Shaping a nanobody to a helical face of FliJ

A helical surface that mixes nonpolar and polar side chains poses a problem of fit: a binder must cover the exposed hydrocarbon while leaving nearby charges and amides with either water or a partner. The site considered here, on the flagellar protein FliJ from Hirschia, is such a surface, and the binder is a 119-residue nanobody. Every structure and every judgement of binding is computed, not measured.

Target sequence: MKSLPTLIKLAQRNIDMIAVEIAKSQAHIEELRMKKASGQAKMDVEQAMAEDELDLNMLGSMPAYIARQKWENERIEAKIAEIEQSISHVRERLILAYQEKSKLENLEAKYDFRAKQDLNTKEQAQLDEAALTRRA

Starting nanobody: QVQLAETGGGLVQPGGARTLSCAASESVSSFLLMGWYRQAPGKPRELVAEIYRGGPLFYGDSLKGRFTISRDNAANTVNLQMNNLAPEDTALYYCNAHSLRLGDLDEYWGQGTQVTVSS

Predicted structure:
């Protein structure tokens, strides 16, 4: 049977593992957002250059380029939405993990209080016994 | 009794930015989590962002990475940085906090601060 301090440490480890899972998912979302932003910035520059008619080859290929970038952006947004939806389940697990740790900590505090009461009772009994023997 | 006070609302131009702050009557680090919700007229209240004691963050689905939540222990606030605001972001923004004591989860709400995005 594992001790309460050990169970509390295991509960904290579970919280830490869930936090790592969240951090990885958030980092993946941020990476995807940066990829989308980079592609949009590049498309804006290419479109501005095409409007100035600086390159006939660029003008001829611009509609396909724009369509490709829009398709890639939609794919990125769909992936972000998928990750965000999965994170909602992790959020529930995190709250429950914190509540479990809190319950174990409350139980430990109750045992510590009872141990203090038992010690005080023993000390009072020892003092009472000493007073009786001195009267003898 | 926990009290939460929001500041930073007001009128904003489309594309603008704004920072909301939530001050608490207790240390912001003592809560399990603090966060922001918003409610537009005729719509249900929705999660905008929340931050947990250990650092994990969650954002609402429709924010497109434009909002950032942070905790400032020195100022004793939880802040929401809002960028590239649009008319659909018009809402009453509420600060929310949860405390966890002896396994019991208690919830607290602020009065709300209005953010209005208009052309």

Numbering is sequential along each chain, not by an antibody scheme. At the outset, the binder's CDR2 loop lies against target Ala19, Ile22, Ile87, Arg91, Leu94 and Ile95, and its Glu50 forms a salt bridge with Arg91. CDR1 meets target Tyr98, and CDR3 extends from there to Asn106. Each design makes one swap in the incumbent, the best design so far, and is compared with it.

With L105K, the binder is expected to bind less tightly. Leu105 in CDR3 only grazes target Ile95 and Gln99, yet the lysine variant cannot be placed reliably. A charge may be unwelcome so near the nonpolar isoleucine.

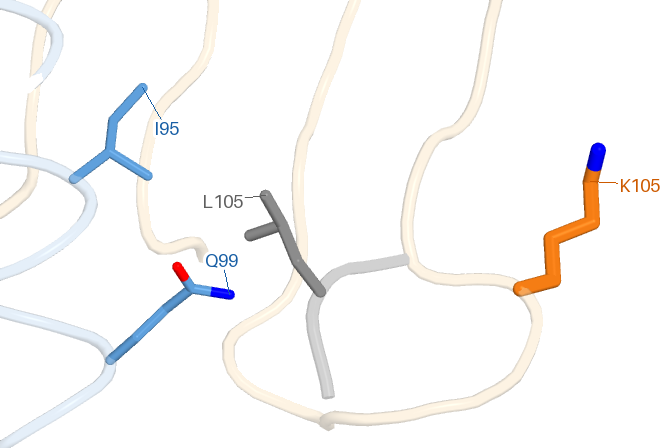
L105K overlaid on the earlier pose near target Ile95 and Gln99, with the old side chain gray, the new orange and target residues blue. In every panel, a dashed line is a polar contact in that particular model; the text goes by what most predictions agree on, which may be fewer bonds.

The predicted interface for L100K is likely worse than the incumbent's. Leu100 in CDR3 nestles among target Tyr98, Gln99 and Ser102. Lysine yields no dependable model, perhaps because its ammonium group would have to shed water there.

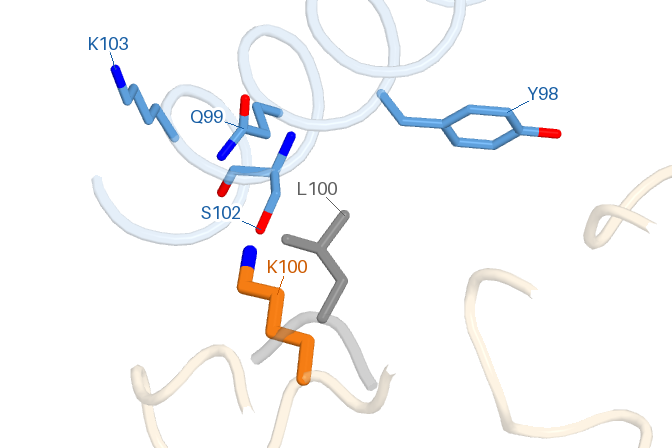
L100K overlaid on the earlier pose, with target Tyr98, Gln99, Ser102 and Lys103.

For L105N, the computed verdict is an impaired binder. Leucine's light contact with target Ile95 and Gln99 gives way to an uncertain placement. Since asparagine is neutral, lost hydrocarbon would account for both swaps at this position better than charge does.

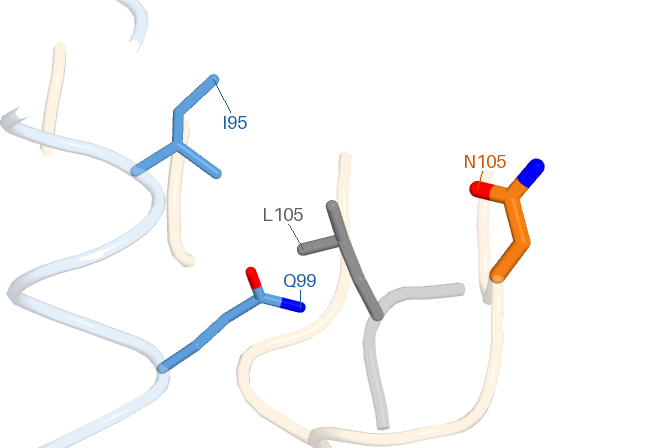
L105N overlaid on the earlier pose, with target Ile95 and Gln99.

What Y52T produces is weaker predicted binding. Tyr52 in CDR2 covers target Leu94 and Ile95, whereas the threonine variant finds no convincing position. Threonine is plausibly too small and polar for this hydrophobic patch.

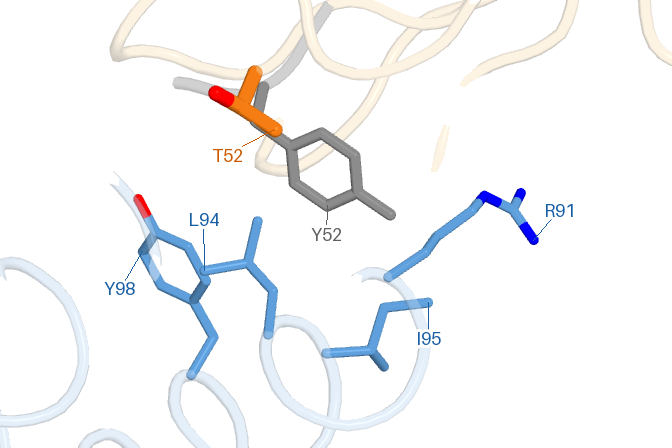
Y52T overlaid on the earlier pose, with target Leu94 and Ile95.

Y52I strengthens modelled binding and is carried forward. Ile52 holds only target Leu94, but binder Leu33 takes up Ile95 and binder Arg53 settles against Tyr98, while Pro56 loses Leu94. Isoleucine branches as threonine does but is larger and wholly nonpolar, which suggests that the position needs hydrocarbon and that removing the ring lets neighbouring residues approach.

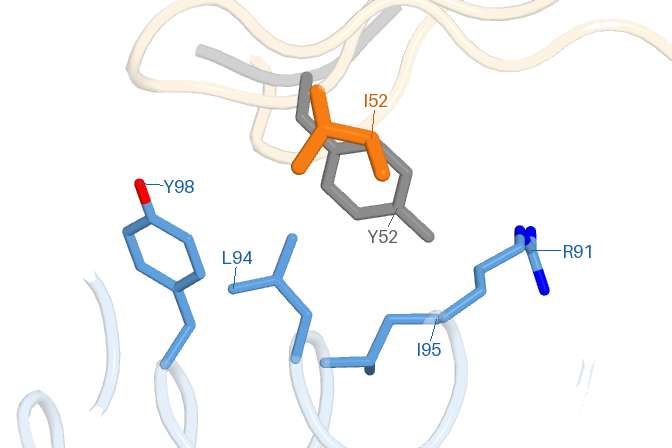
Y52I beside target Arg91, Leu94, Ile95 and Tyr98.

With L33D, the binder is expected to bind far less tightly. Leu33 in CDR1 now supplies the contact with target Ile95, and aspartate leaves no credible complex. Pressing a carboxylate against hydrocarbon probably costs hydration and returns little.

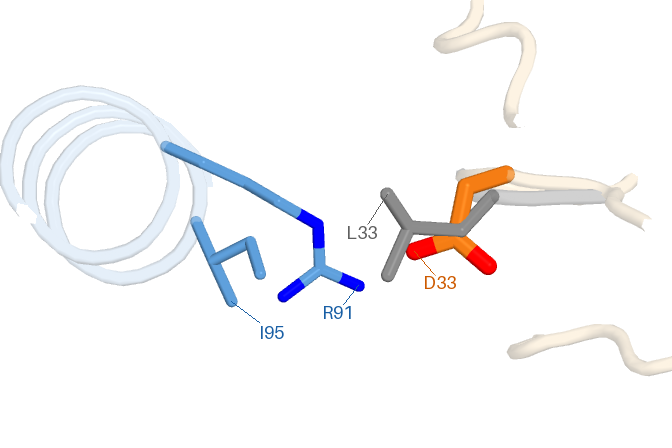
L33D overlaid on the earlier pose, with target Arg91 and Ile95.

The predicted interface for F58I falls short of the incumbent's. Phe58 in CDR2 rests on target Ile87 and Arg91. Isoleucine keeps Arg91 and exchanges Ile87 for Ile22, which binder Pro56 also gains, but Arg53 loses its packing against target Tyr98. That loss may outweigh the gains.

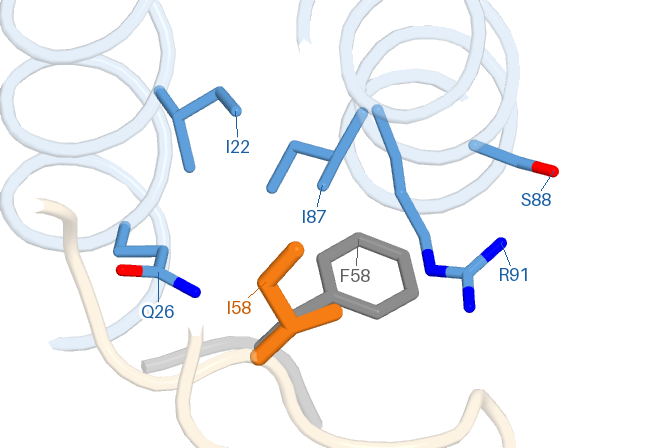
F58I beside target Ile22, Ile87 and Arg91.

For P56V, the computed verdict is an improved binder, which becomes the incumbent. Pro56 in CDR2 merely brushes target Ala19, Ile22 and Leu94, whereas valine packs against the latter two. Its branched side chain seems to reach nonpolar surface that the proline ring covers poorly.

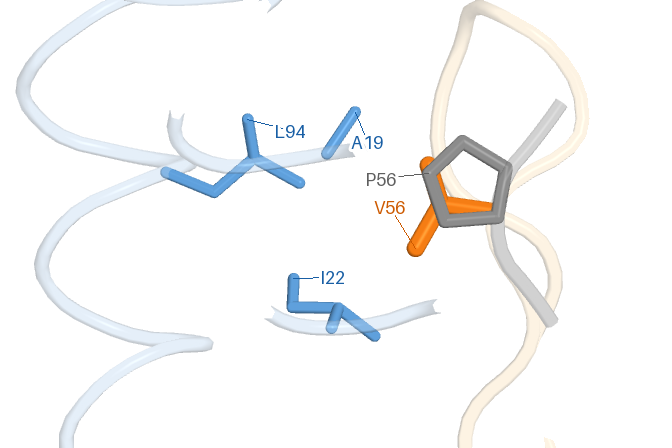
P56V beside target Ala19, Ile22 and Leu94.

L57I produces essentially unaltered predicted binding, so leucine stays. Either residue at this CDR2 position forms a hydrogen bond to target Gln26 through its backbone, which would explain the indifference between isomers.

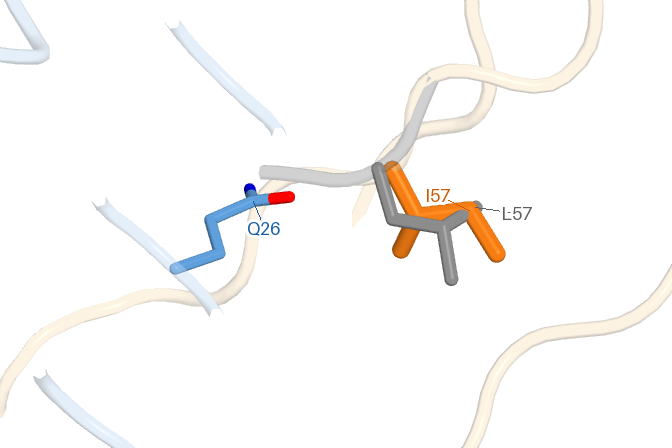
L57I beside target Gln26.

F58L strengthens modelled binding and is kept. In the incumbent, Phe58 touches target Ile22, Ile87 and Arg91, while leucine retains only Arg91. Binder Val56 loses Leu94, and framework Asp61 comes against target Glu84, a like charge. These contacts do not explain the improvement.

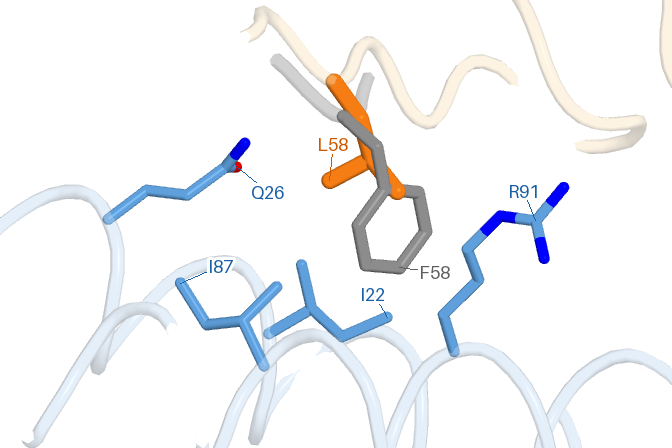
F58L beside target Ile22, Gln26, Ile87 and Arg91.

With L102Y, the binder is expected to bind about as tightly, and the incumbent stands. Leucine and tyrosine at this CDR3 position both lean on target Asn106, the ring finding no additional partner.

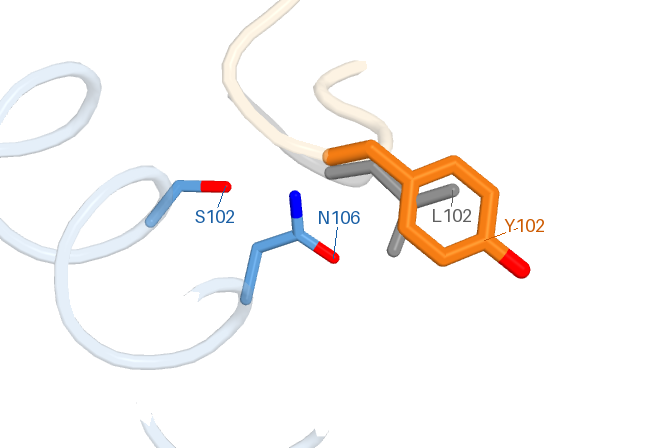
L102Y beside target Ser102 and Asn106.

The predicted interface for L102G is roughly equal to the incumbent's, and the swap is not adopted. Glycine gives up target Asn106 but makes a backbone hydrogen bond to Ser102. Either the exchange is even or the side chain contributes little.

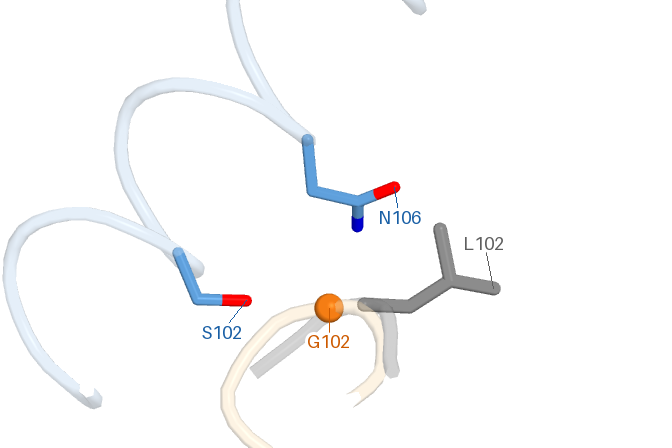
L102G beside target Ser102 and Asn106.

For R53F, the computed verdict is a severely impaired binder. Arg53 in CDR2 both lies against target Tyr98 and forms a backbone hydrogen bond to it, while the phenylalanine variant has no trustworthy placement. A rigid ring may be unable to follow arginine's flexible chain without displacing the loop.

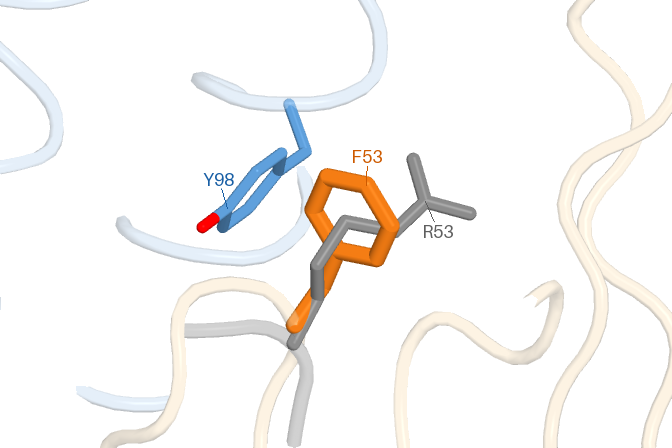
R53F overlaid on the earlier pose, with target Tyr98.

What G54I produces is weaker predicted binding. Gly54 in CDR2 skims target Tyr98, and isoleucine touches Ala19 instead. The new contact apparently fails to repay the crowding or backbone strain that a branched residue can introduce in place of glycine.

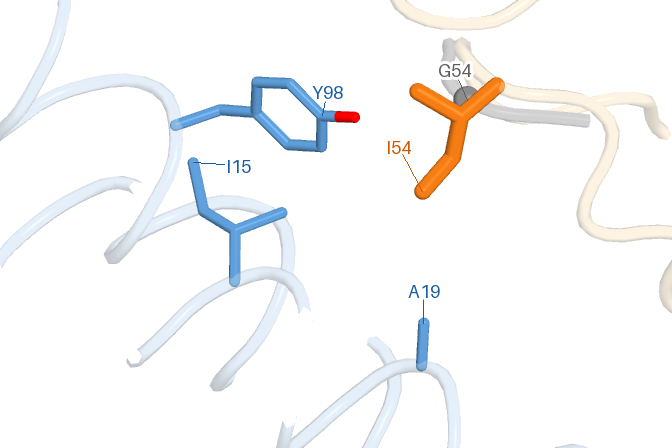
G54I beside target Ile15, Ala19 and Tyr98.

L105I leaves modelled binding much as it is, and leucine is retained. Leu105 by now sits against target Gln99, as does isoleucine, so the two aliphatic shapes appear interchangeable. Binder Val56 regains target Leu94 without evident benefit.

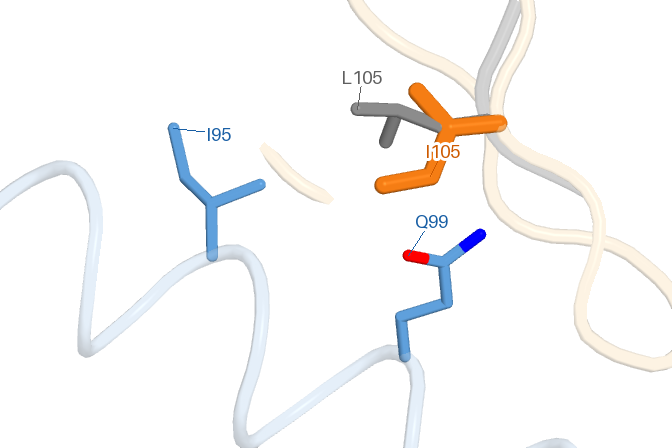
L105I beside target Ile95 and Gln99.

With V56P, the binder is expected to bind far less tightly. Val56 holds target Ile22, and restoring proline leaves no reliable complex. Proline is tolerated in the earlier designs bearing Phe58, which suggests that Leu58 works only with support from position 56.

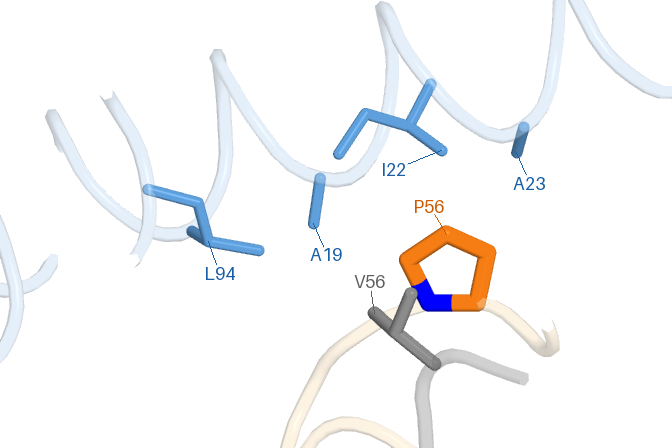
V56P overlaid on the earlier pose, with target Ala19, Ile22 and Leu94.

The predicted interface for L100T is far worse than the incumbent's. Leu100 still spans target Tyr98, Gln99 and Ser102, and the threonine variant cannot be positioned with any certainty. As both a long charged residue and a short polar one fare badly, nonpolar bulk is the likely requirement.

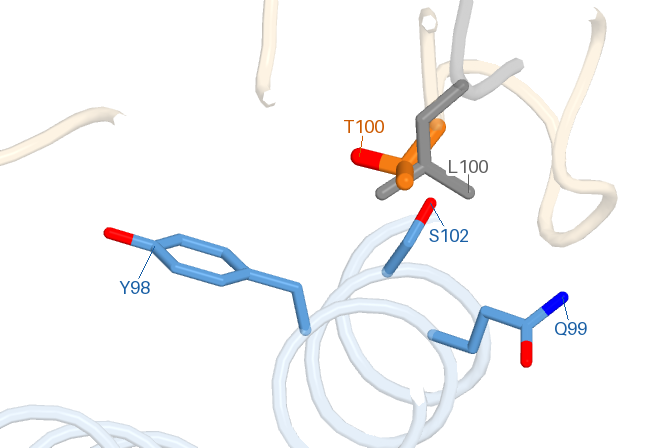
L100T overlaid on the earlier pose, with target Tyr98, Gln99 and Ser102.

For L105F, the computed verdict is an impaired binder. The side chain's contact moves from target Gln99 to Ile95, and binder Gly103 loses its backbone hydrogen bonds to Gln99 and Ser102. The ring probably shifts CDR3, so hydrophobicity alone seems insufficient here.

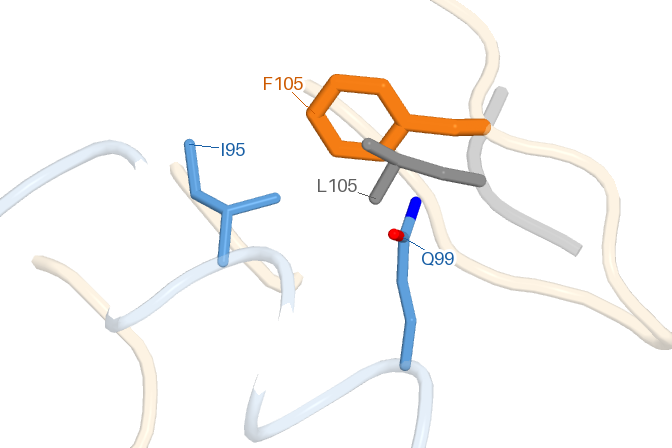
L105F beside target Ile95 and Gln99.

The best design overall is Y52I/P56V/F58L, with all three swaps in CDR2. It is predicted to bind far better than the starting nanobody, although confidence in its modelled interface is only moderate.

Final sequence: QVQLAETGGGLVQPGGARTLSCAASESVSSFLLMGWYRQAPGKPRELVAEIIRGGVLLYGDSLKGRFTISRDNAANTVNLQMNNLAPEDTALYYCNAHSLRLGDLDEYWGQGTQVTVSS

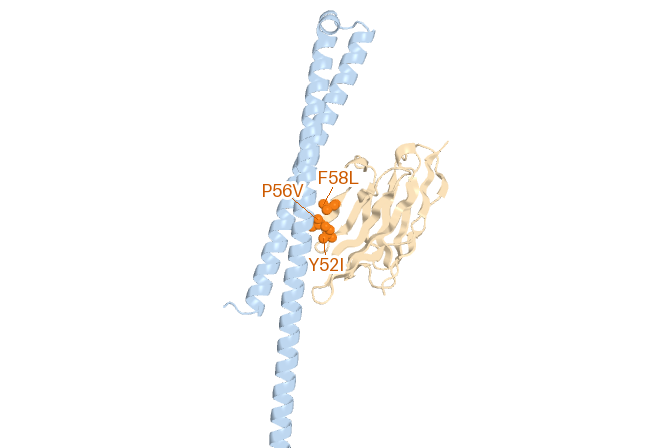
The final complex, with FliJ pale blue, the nanobody pale orange and the side chains of Y52I/P56V/F58L as orange spheres.

Against this target, the predictions favor medium-sized aliphatic side chains along the helices: binder Ile52 on target Leu94, Val56 on Ile22, Leu33 on Ile95, Leu58 on Arg91, and Leu100 among Tyr98, Gln99 and Ser102. Position 58 is best chosen together with 56, and because isoleucine and leucine are tried there in different backgrounds, their difference cannot be assigned to shape alone. Position 105 accepts leucine or isoleucine, while arginine at 53 and glycine at 54 are preferred near target Tyr98. The best model also retains the salt bridge from binder Glu50 to target Arg91 and the backbone hydrogen bonds of Arg53, Leu57 and Gly103. Position 102 allows considerable freedom, and 57 at least a conservative change. The predictions argue against charged or small polar residues at the nonpolar contacts, phenylalanine at 53 or 105, bulk at 54, and proline at 56 alongside Leu58.